Designing a minibinder against type III pantothenate kinase

How can a small protein grip a surface where greasy side chains, charged groups and the bare edge of a strand lie side by side? Each needs a different partner, and burying a polar group without one costs energy. This site belongs to type III pantothenate kinase from Tannerella serpentiformis, an enzyme of coenzyme A synthesis.

Target sequence: MNLILDQGNTATKIVLVDRGEAVYSAACSRLTSEELAALIDRYRPECGIIASVAEPDPAWLPLLRRRLRRFLSLNDDPTIRLPITLGYRTPETLGRDRIAAAVGAWTLRPEVPLLIIDAGTAITYDVVLPPGHFVGGNISPGLTTRFRALHDYTRRLPLISERDEVPDLGVTTEEAILSGVVRGIVYEMNGYIETMHTKHPHAAVFLTGGHAPYFDRRLKCRTFASENLVWLGLNRIIEYNEDK

Starting binder, 76 residues: SIVRLIRALFKFAEQSDYGLRLRRELEPDGTNIFYFRSDGGNEIILRVRNSRSYEIEANTEELAAALEAALAEALR

Modelled complex:
Amino acid sequence: MNLILDQGNTATKIVLVDRGEAVYSAACSRLTSEELAALIDRYRPECGIIASVAEPDPAWLPLLRRRLRRFLSLNDDPTIRLPITLGYRTPETLGRDRIAAAVGAWTLRPEVPLLIIDAGTAITYDVVLPPGHFVGGNISPGLTTRFRALHDYTRRLPLISERDEVPDLGVTTEEAILSGVVRGIVYEMNGYIETMHTKHPHAAVFLTGGHAPYFDRRLKCRTFASENLVWLGLNRIIEYNEDK
Amino acid sequence: SIVRLIRALFKFAEQSDYGLRLRRELEPDGTNIFYFRSDGGNEIILRVRNSRSYEIEANTEELAAALEAALAEALR
Repeated sequence: MNLILDQGNTATKIVLVDRGEAVYSAACSRLTSEELAALIDRYRPECGIIASVAEPDPAWLPLLRRRLRRFLSLNDDPTIRLPITLGYRTPETLGRDRIAAAVGAWTLRPEVPLLIIDAGTAITYDVVLPPGHFVGGNISPGLTTRFRALHDYTRRLPLISERDEVPDLGVTTEEAILSGVVRGIVYEMNGYIETMHTKHPHAAVFLTGGHAPYFDRRLKCRTFASENLVWLGLNRIIEYNEDK
Repeated sequence: SIVRLIRALFKFAEQSDYGLRLRRELEPDGTNIFYFRSDGGNEIILRVRNSRSYEIEANTEELAAALEAALAEALR
């Protein structure tokens, strides 16, 4: 059994994996060492891995190293082998969640070009080409980040949240913000998908991240929307490093 | 494994004449939910607790039967 920790900007995702199947999944805005210890007591994982968008929580590291037979930090362990190669010129700056999502997508769809869209706090657009080469990717502001930016950098624009119904053209200030932000992201995503398919007509498109369900409903291109793509990648990295 | 299941579901969705998009969610108890979507919305909802326990909710009996056949082969 493997313990998977994906520490994001706003929450930590926890997955317990037994023989390639998830038996527990949660997202916690504030995960304590006591809660983590209780999960370890209940499920008795032998191996674990962490990836963090910043730094792994230092309160967890002594617990994980003490309680697990094997613990991998994708942030801190430079000897971790990856089932993909990285074409990023500064691989030490490449987000560990982006590496994990690329490994996850490559595990699910090997042998075809991949476009990986992660709709989170930031939106990332990452490309993997056969035979498993991460060529690079782009970063833009996410849904909530764009709403917040319009509010924080202006004197009069209100802070709004996404809604299911999005007009073609706003006739109120809130509608103008809603439509501008949401439709702007949809145009951006469609642009990346169209560009990818022009270069690689058989490319698979993955959509992941917390806002994946929201944008899956608004994209008309054939995509694979998969929440928690990162945990599949992290679990594959555990397995890949155990094969030696 | 979930990887083998997801690959089979990709194959099913690609062979469909409905233009289905596949979406996956993970529930707290480890249940995977797969939505097979068209322009008109969800055509199939598949809930998989593990490789031996699943439920299919589909807009037509023909879709449900087609997915059941694909799952039976993939989960053997």

The binder's first helix lies against the target's Thr107 to Pro110, while its first strand pairs with the target backbone at Ala225 and Glu227. Nothing here is measured: the structures are computed, and every effect on binding is a model's assessment of the predicted interface. Each design is built from and compared with the best design so far, and its replacements are kept only if it ranks higher.

What happens when R7E reverses a charge in the binder's first helix? The design ranks far lower. The binder's Arg7 hydrogen bonds to the backbone of the target's Thr107 and rests against Pro110, whereas the variant has no reliable placement. Glutamate is shorter and cannot donate a hydrogen bond to a backbone carbonyl, which may explain the loss.

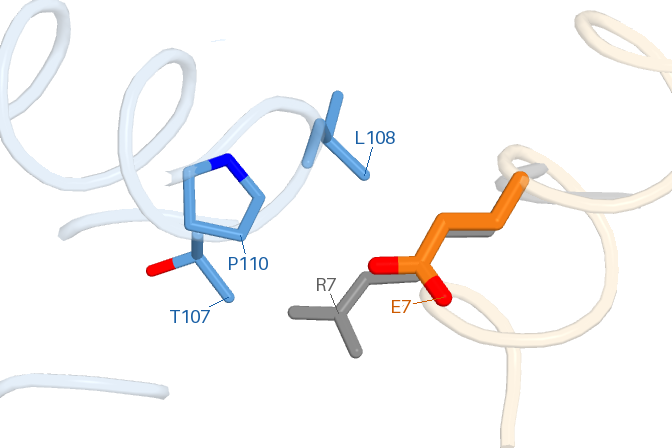
R7E overlaid on the earlier pose, with the old side chain gray, the new one orange and the target's Thr107, Leu108 and Pro110 blue. Each close-up shows one of several predicted models, with close polar atoms joined by dashes; a bond that most other predictions lack is treated as absent in the text.

How do I6A in the helix and P28Y in a loop fare together? They are predicted to weaken binding greatly, and the binder's position becomes uncertain. Its Ile6 originally packs against the target's Leu108, and its Pro28 bonds backbone to backbone with the target's Ser25. Alanine offers less nonpolar surface and tyrosine could reshape the loop, but their effects cannot be separated.

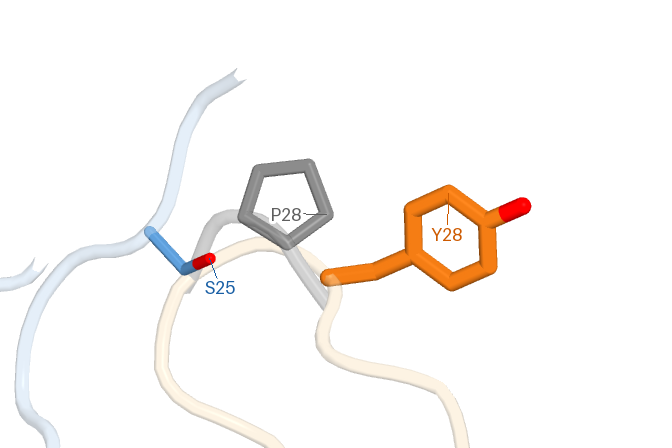
P28Y overlaid on the earlier pose near the target's Ser25.

What does R37K do in the binder's second strand? The ranking is about the same. Lysine forms the same salt bridge with the target's Asp216 as arginine, suggesting that either positive group serves. The binder keeps Arg37.

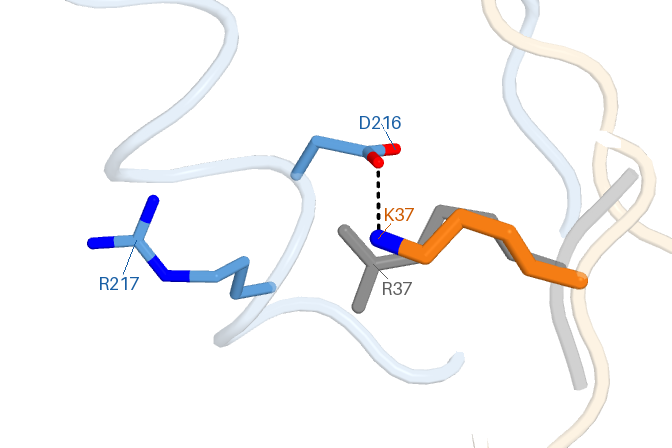
R37K beside the target's Asp216 and Arg217.

And L26Q, in the first strand? It is predicted to weaken binding, with no dependable pose. The binder's Leu26 nestles against the target's Ala22, Ser25 and Trp231. Glutamine's polar amide is probably a poorer partner for this largely nonpolar patch.

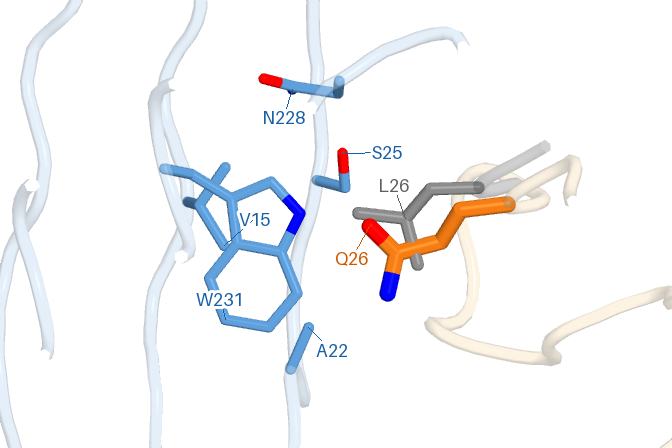
L26Q among the target's Val15, Ala22, Ser25, Asn228 and Trp231.

What follows from combining I6M, R23P, E27P and G30R? This design ranks much lower and cannot be placed with confidence. Beforehand, the binder's Ile6 contacts the target's Leu108 and its Arg23 contacts Ala225, while its Glu27 and Gly30 only graze the target. Proline lacks a backbone NH and tends to disrupt strands, so the new prolines are plausible culprits, though neither is tested alone.

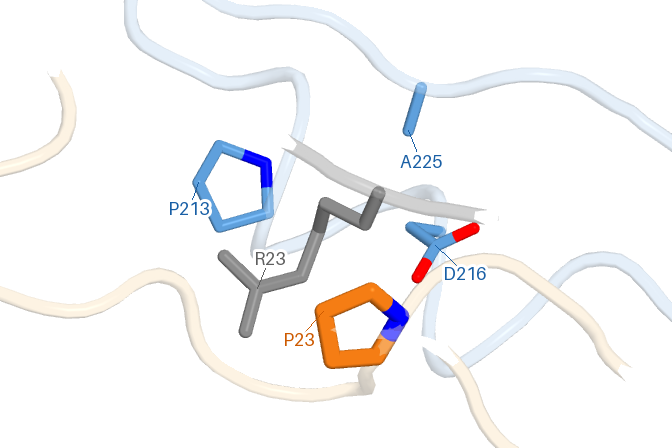
R23P overlaid on the earlier pose near the target's Pro213, Asp216 and Ala225.

What comes of F10E in the helix? Predicted binding is far weaker, and no convincing pose emerges. The binder's Phe10 sits against the target's Arg109, Phe206 and Phe224. Glutamate could in principle pair with the arginine, but putting a charge beside those aromatic rings probably costs more than it returns.

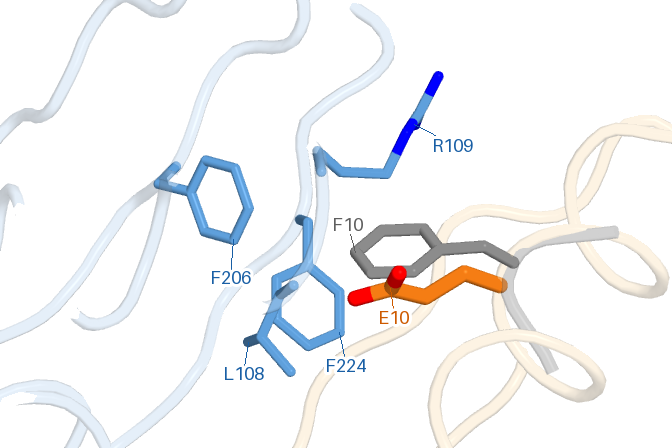
F10E overlaid on the earlier pose by the target's Leu108, Arg109, Phe206 and Phe224.

What about F10L at the same position? It ranks higher and becomes the best design so far. The binder's Leu10 keeps contact with the target's Arg109 and Phe224 but gives up Phe206, and the binder's Arg7 now leans on Leu108 instead of Pro110. A smaller side chain that remains hydrophobic may let the helix settle more comfortably.

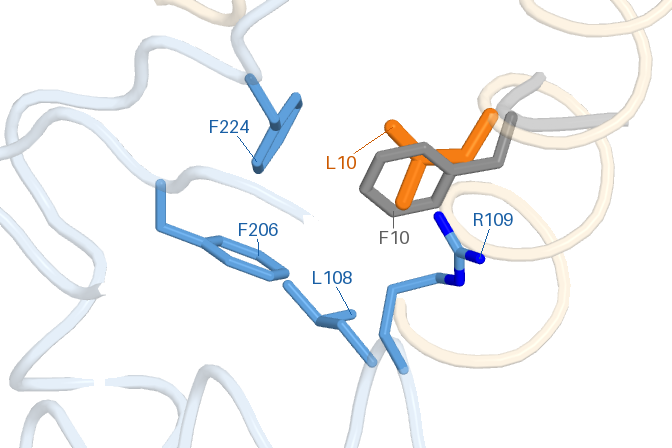
F10L by the target's Leu108, Arg109, Phe206 and Phe224.

How does the helix respond to R7Y? The design falls far down the ranking, without a trustworthy pose. The binder's Arg7 had been bonding to the target's Thr107 backbone and lying along Leu108. Tyrosine can donate a hydrogen bond, but its rigid ring probably cannot reproduce arginine's flexible reach.

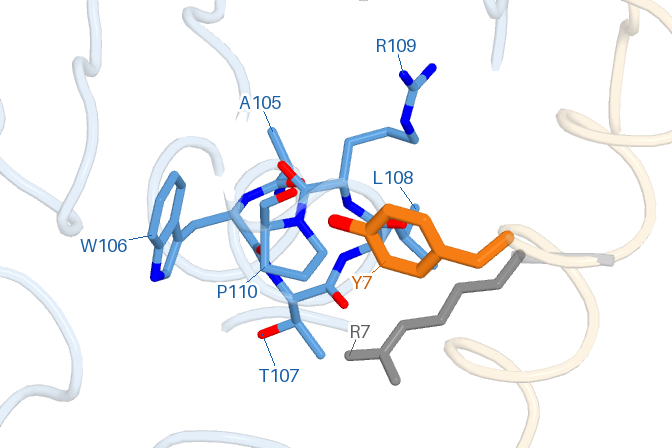
R7Y overlaid on the earlier pose beside the target's Ala105 to Pro110.

What is the effect of R7T, R21Q, R23I and E27L together? They are predicted to weaken binding sharply, leaving the pose unresolved. Besides Arg7, the binder loses Arg21, which rests on the target's Arg222, and Arg23, which now touches Pro213 and Ala225 and forms a salt bridge with Asp216. Its Glu27 has little contact to lose. The result fits a need for Arg7 without proving it.

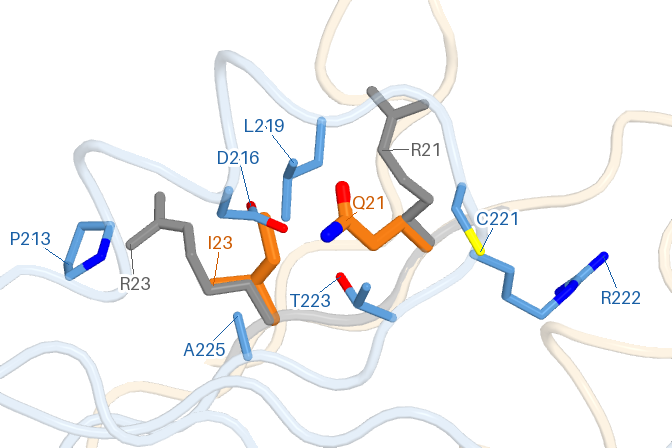
R21Q and R23I overlaid on the earlier pose near the target's Pro213, Asp216, Arg222 and Ala225.

Where do I6W, R7H, G19N and L22I take the design? It ranks far lower, with no secure placement. In the best design so far, the binder's Ile6 and Leu22 both meet the target's Phe224, its Arg7 bonds to Thr107, and its loop residue Gly19 brushes Arg222. Tryptophan may crowd the interface and histidine may fall short of Thr107, but no single cause is established.

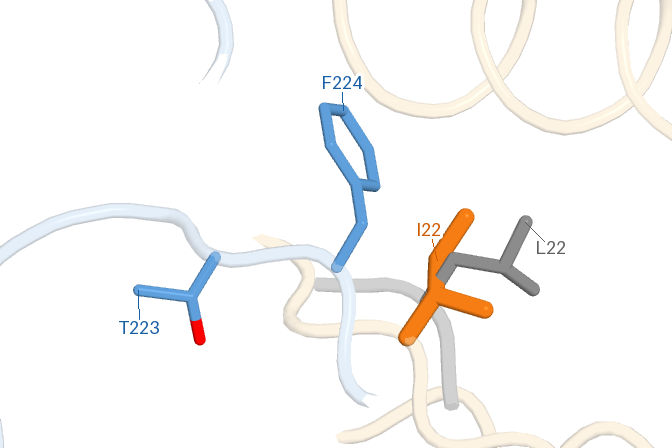
L22I beside the target's Thr223 and Phe224.

How do S1D, L10K, A13L and S51H compare? Binding is predicted to be much weaker, and the pose is uncertain. The binder's Ser1, Ala13 and Ser51 scarcely reach the target, whereas its Leu10 packs against Arg109 and Phe224. Lysine would put a positive charge near the target's Arg109, making L10K a reasonable suspect within the group.

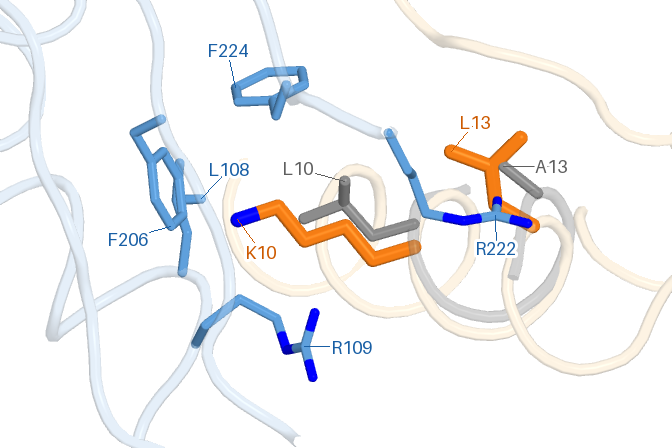
L10K and A13L overlaid on the earlier pose near the target's Arg109, Arg222 and Phe224.

What if L10A and E14D shorten two helix side chains? The design ranks much lower and has no clear pose. Alanine would cover less of the target's Phe224 than the binder's Leu10 does. Aspartate keeps the charge of the binder's Glu14 but may not reach its salt bridge partner, the target's Arg109. Either shortfall could matter.

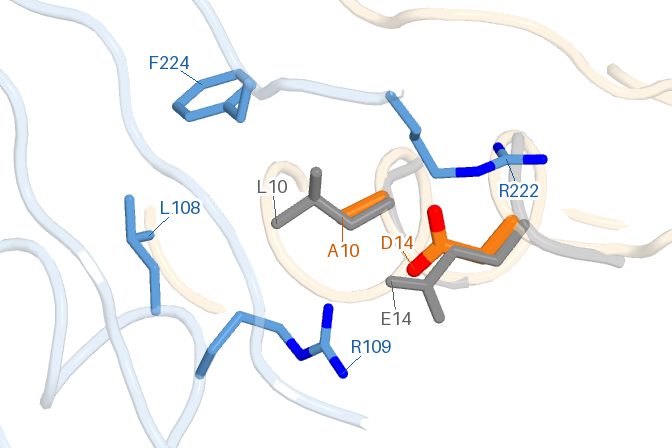
L10A and E14D overlaid on the earlier pose by the target's Leu108, Arg109, Arg222 and Phe224.

What results from E14W, L22N, G30I and N50R? Predicted binding is essentially unchanged, although the binder shifts. Its Trp14 trades the salt bridge for packing on the target's Arg109 and Ala204. Its Asn22 keeps leucine's contacts and adds hydrogen bonds to Ser226 and Asn228, while Ile30 and Arg50 hardly engage. Elsewhere the binder's Asp17 pairs with the target's Arg222, and its Arg21 and Arg23 lose contacts. Gains and losses seem to cancel, and the replacements are not kept.

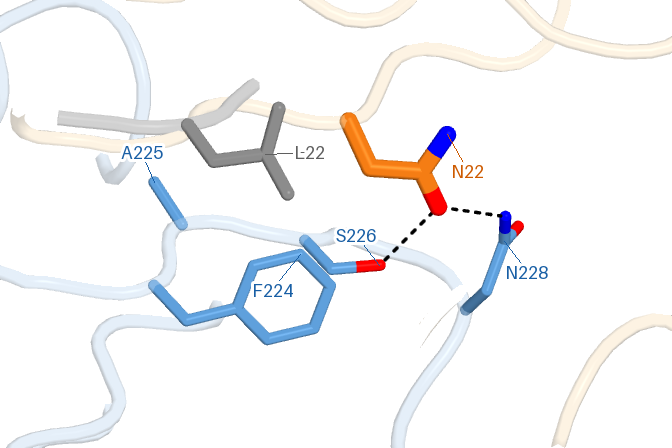
L22N near the target's Phe224, Ala225, Ser226 and Asn228, with the old binder overlaid on the new pose.

What do R24A and G30M do in the first and second strands? They are predicted to strengthen binding, and both carry forward. The binder's Ala24 loses arginine's hydrogen bond to the target's Ser226 but preserves the Phe224 contact and the backbone pairing with Ala225. Its Met30 spreads across the target's Ala22 to Ser25, which glycine hardly touched, while its Leu26 loosens from that region and Trp231. Less crowding at position 24 or new packing at position 30 could be responsible.

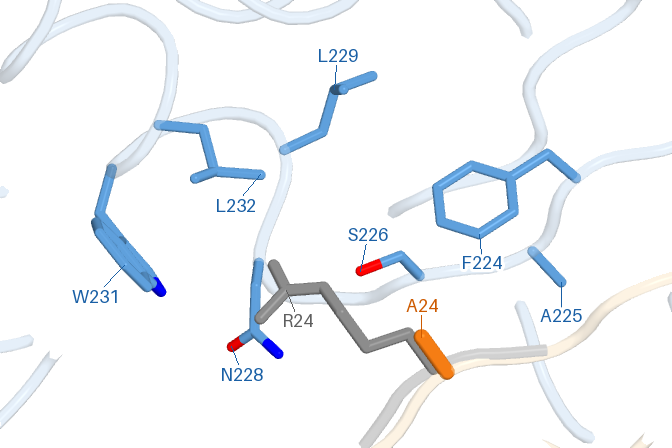
R24A near the target's Phe224, Ala225, Ser226, Asn228 and Trp231.

How does the set L22K, A24R, L26V and R37K perform? It ranks far lower, and the binder cannot be located reliably. Its Leu22 and Ala24 had been packing on the target's Phe224 and pairing with Ala225, with Leu26 only lightly engaged. Arg24 and Lys37 were each tolerated earlier, so suspicion falls on the charge that Lys22 brings near Phe224, or on the shorter Val26, though neither is isolated.

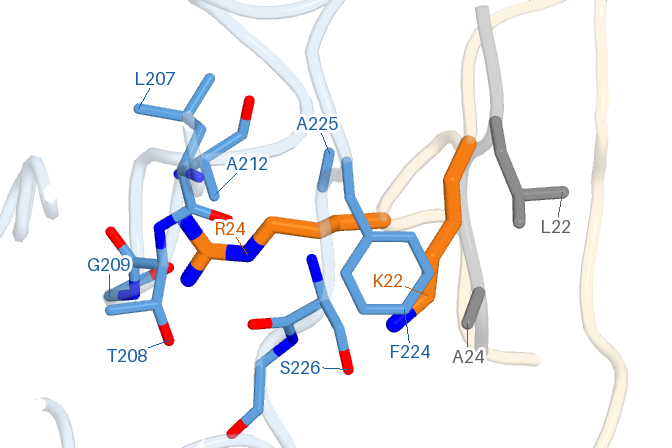
A24R and L22K overlaid on the earlier pose near the target's Phe224 to Glu227.

What happens with K11D, A13R, E25Q and M30G? The design ranks higher and becomes the best design so far. The binder's Asp11 makes a salt bridge with the target's Arg109, where lysine had no steady contact. Its Arg13 reaches further than alanine, packing and hydrogen bonding with Arg222 despite their like charges, and bonding to the Thr223 backbone. The binder's Arg21 also finds the target backbone at Leu219 and Cys221. Its Gln25 removes a negative charge near the target's Glu227, and Gly30 gives up methionine's packing. The new polar contacts may explain the gain, but no replacement earns sole credit.

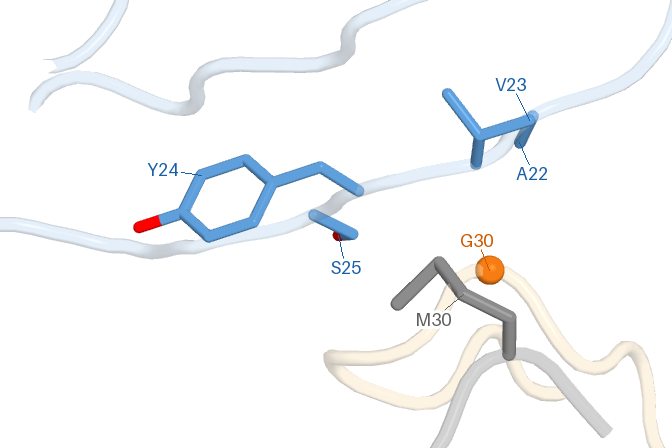
M30G beside the target's Ala22, Val23, Tyr24 and Ser25.

What about P28S in the loop with N32Q in the second strand? The ranking holds about level. The binder's Ser28 retains proline's backbone bond with the target's Ser25, and its Gln32 hydrogen bonds to Asn228 as asparagine does. With the same partners satisfied, little seems to change, and the binder keeps Pro28 and Asn32.

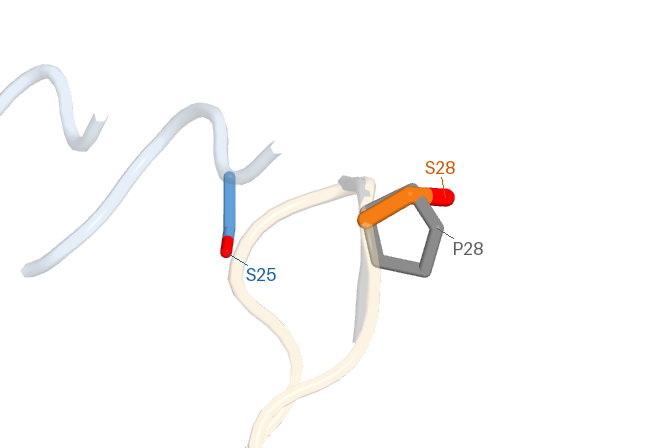
P28S beside the target's Ser25.

The best design overall carries F10L, K11D, A13R, R24A and E25Q. It ranks far above the start, and its interface is predicted with confidence.

Final binder: SIVRLIRALLDFREQSDYGLRLRAQLEPDGTNIFYFRSDGGNEIILRVRNSRSYEIEANTEELAAALEAALAEALR

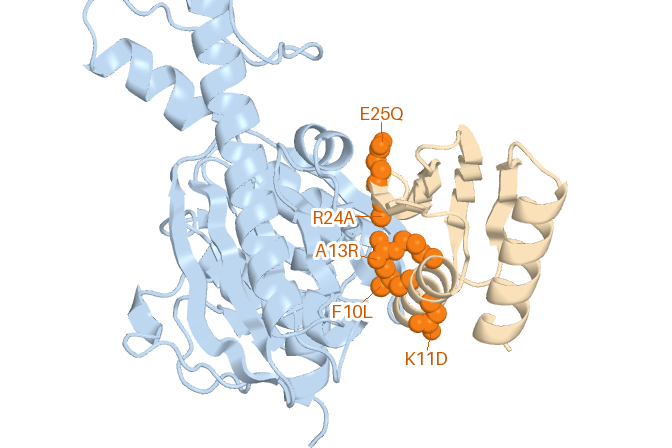
The whole final complex, with the target pale blue, the binder pale orange and side chains that differ from the start as orange spheres.

For this target, the predictions favor a helix with a hydrophobic face against the target's Leu108 and Phe224, supplied by the binder's Val3, Ile6 and Leu10. Position 10 does best with leucine and tolerates phenylalanine, while every design with a charge or alanine there ranks far lower. Position 7 favors arginine, reaching the target's Thr107 backbone, and all the alternatives tried appear in much lower-ranked designs. Acidic side chains at binder positions 11 and 14 complement the target's Arg109 and Arg222, and the binder's Arg13 and Arg21 bond to nearby target backbone, though none is tested alone.

The predictions also favor an intact strand pairing with the target's Ala225 and Glu227. Binder position 22 accommodates leucine or, in a shifted pose, asparagine. Alanine suffices at position 24, and position 26 prefers leucine to glutamine beside the target's Trp231. Positions 28, 32 and 37 accept replacements that preserve their polar contacts. The changes to avoid, on this computed evidence, are losing Arg7, placing charge against the target's Phe224 from position 10 and, less certainly, putting proline into the pairing strand.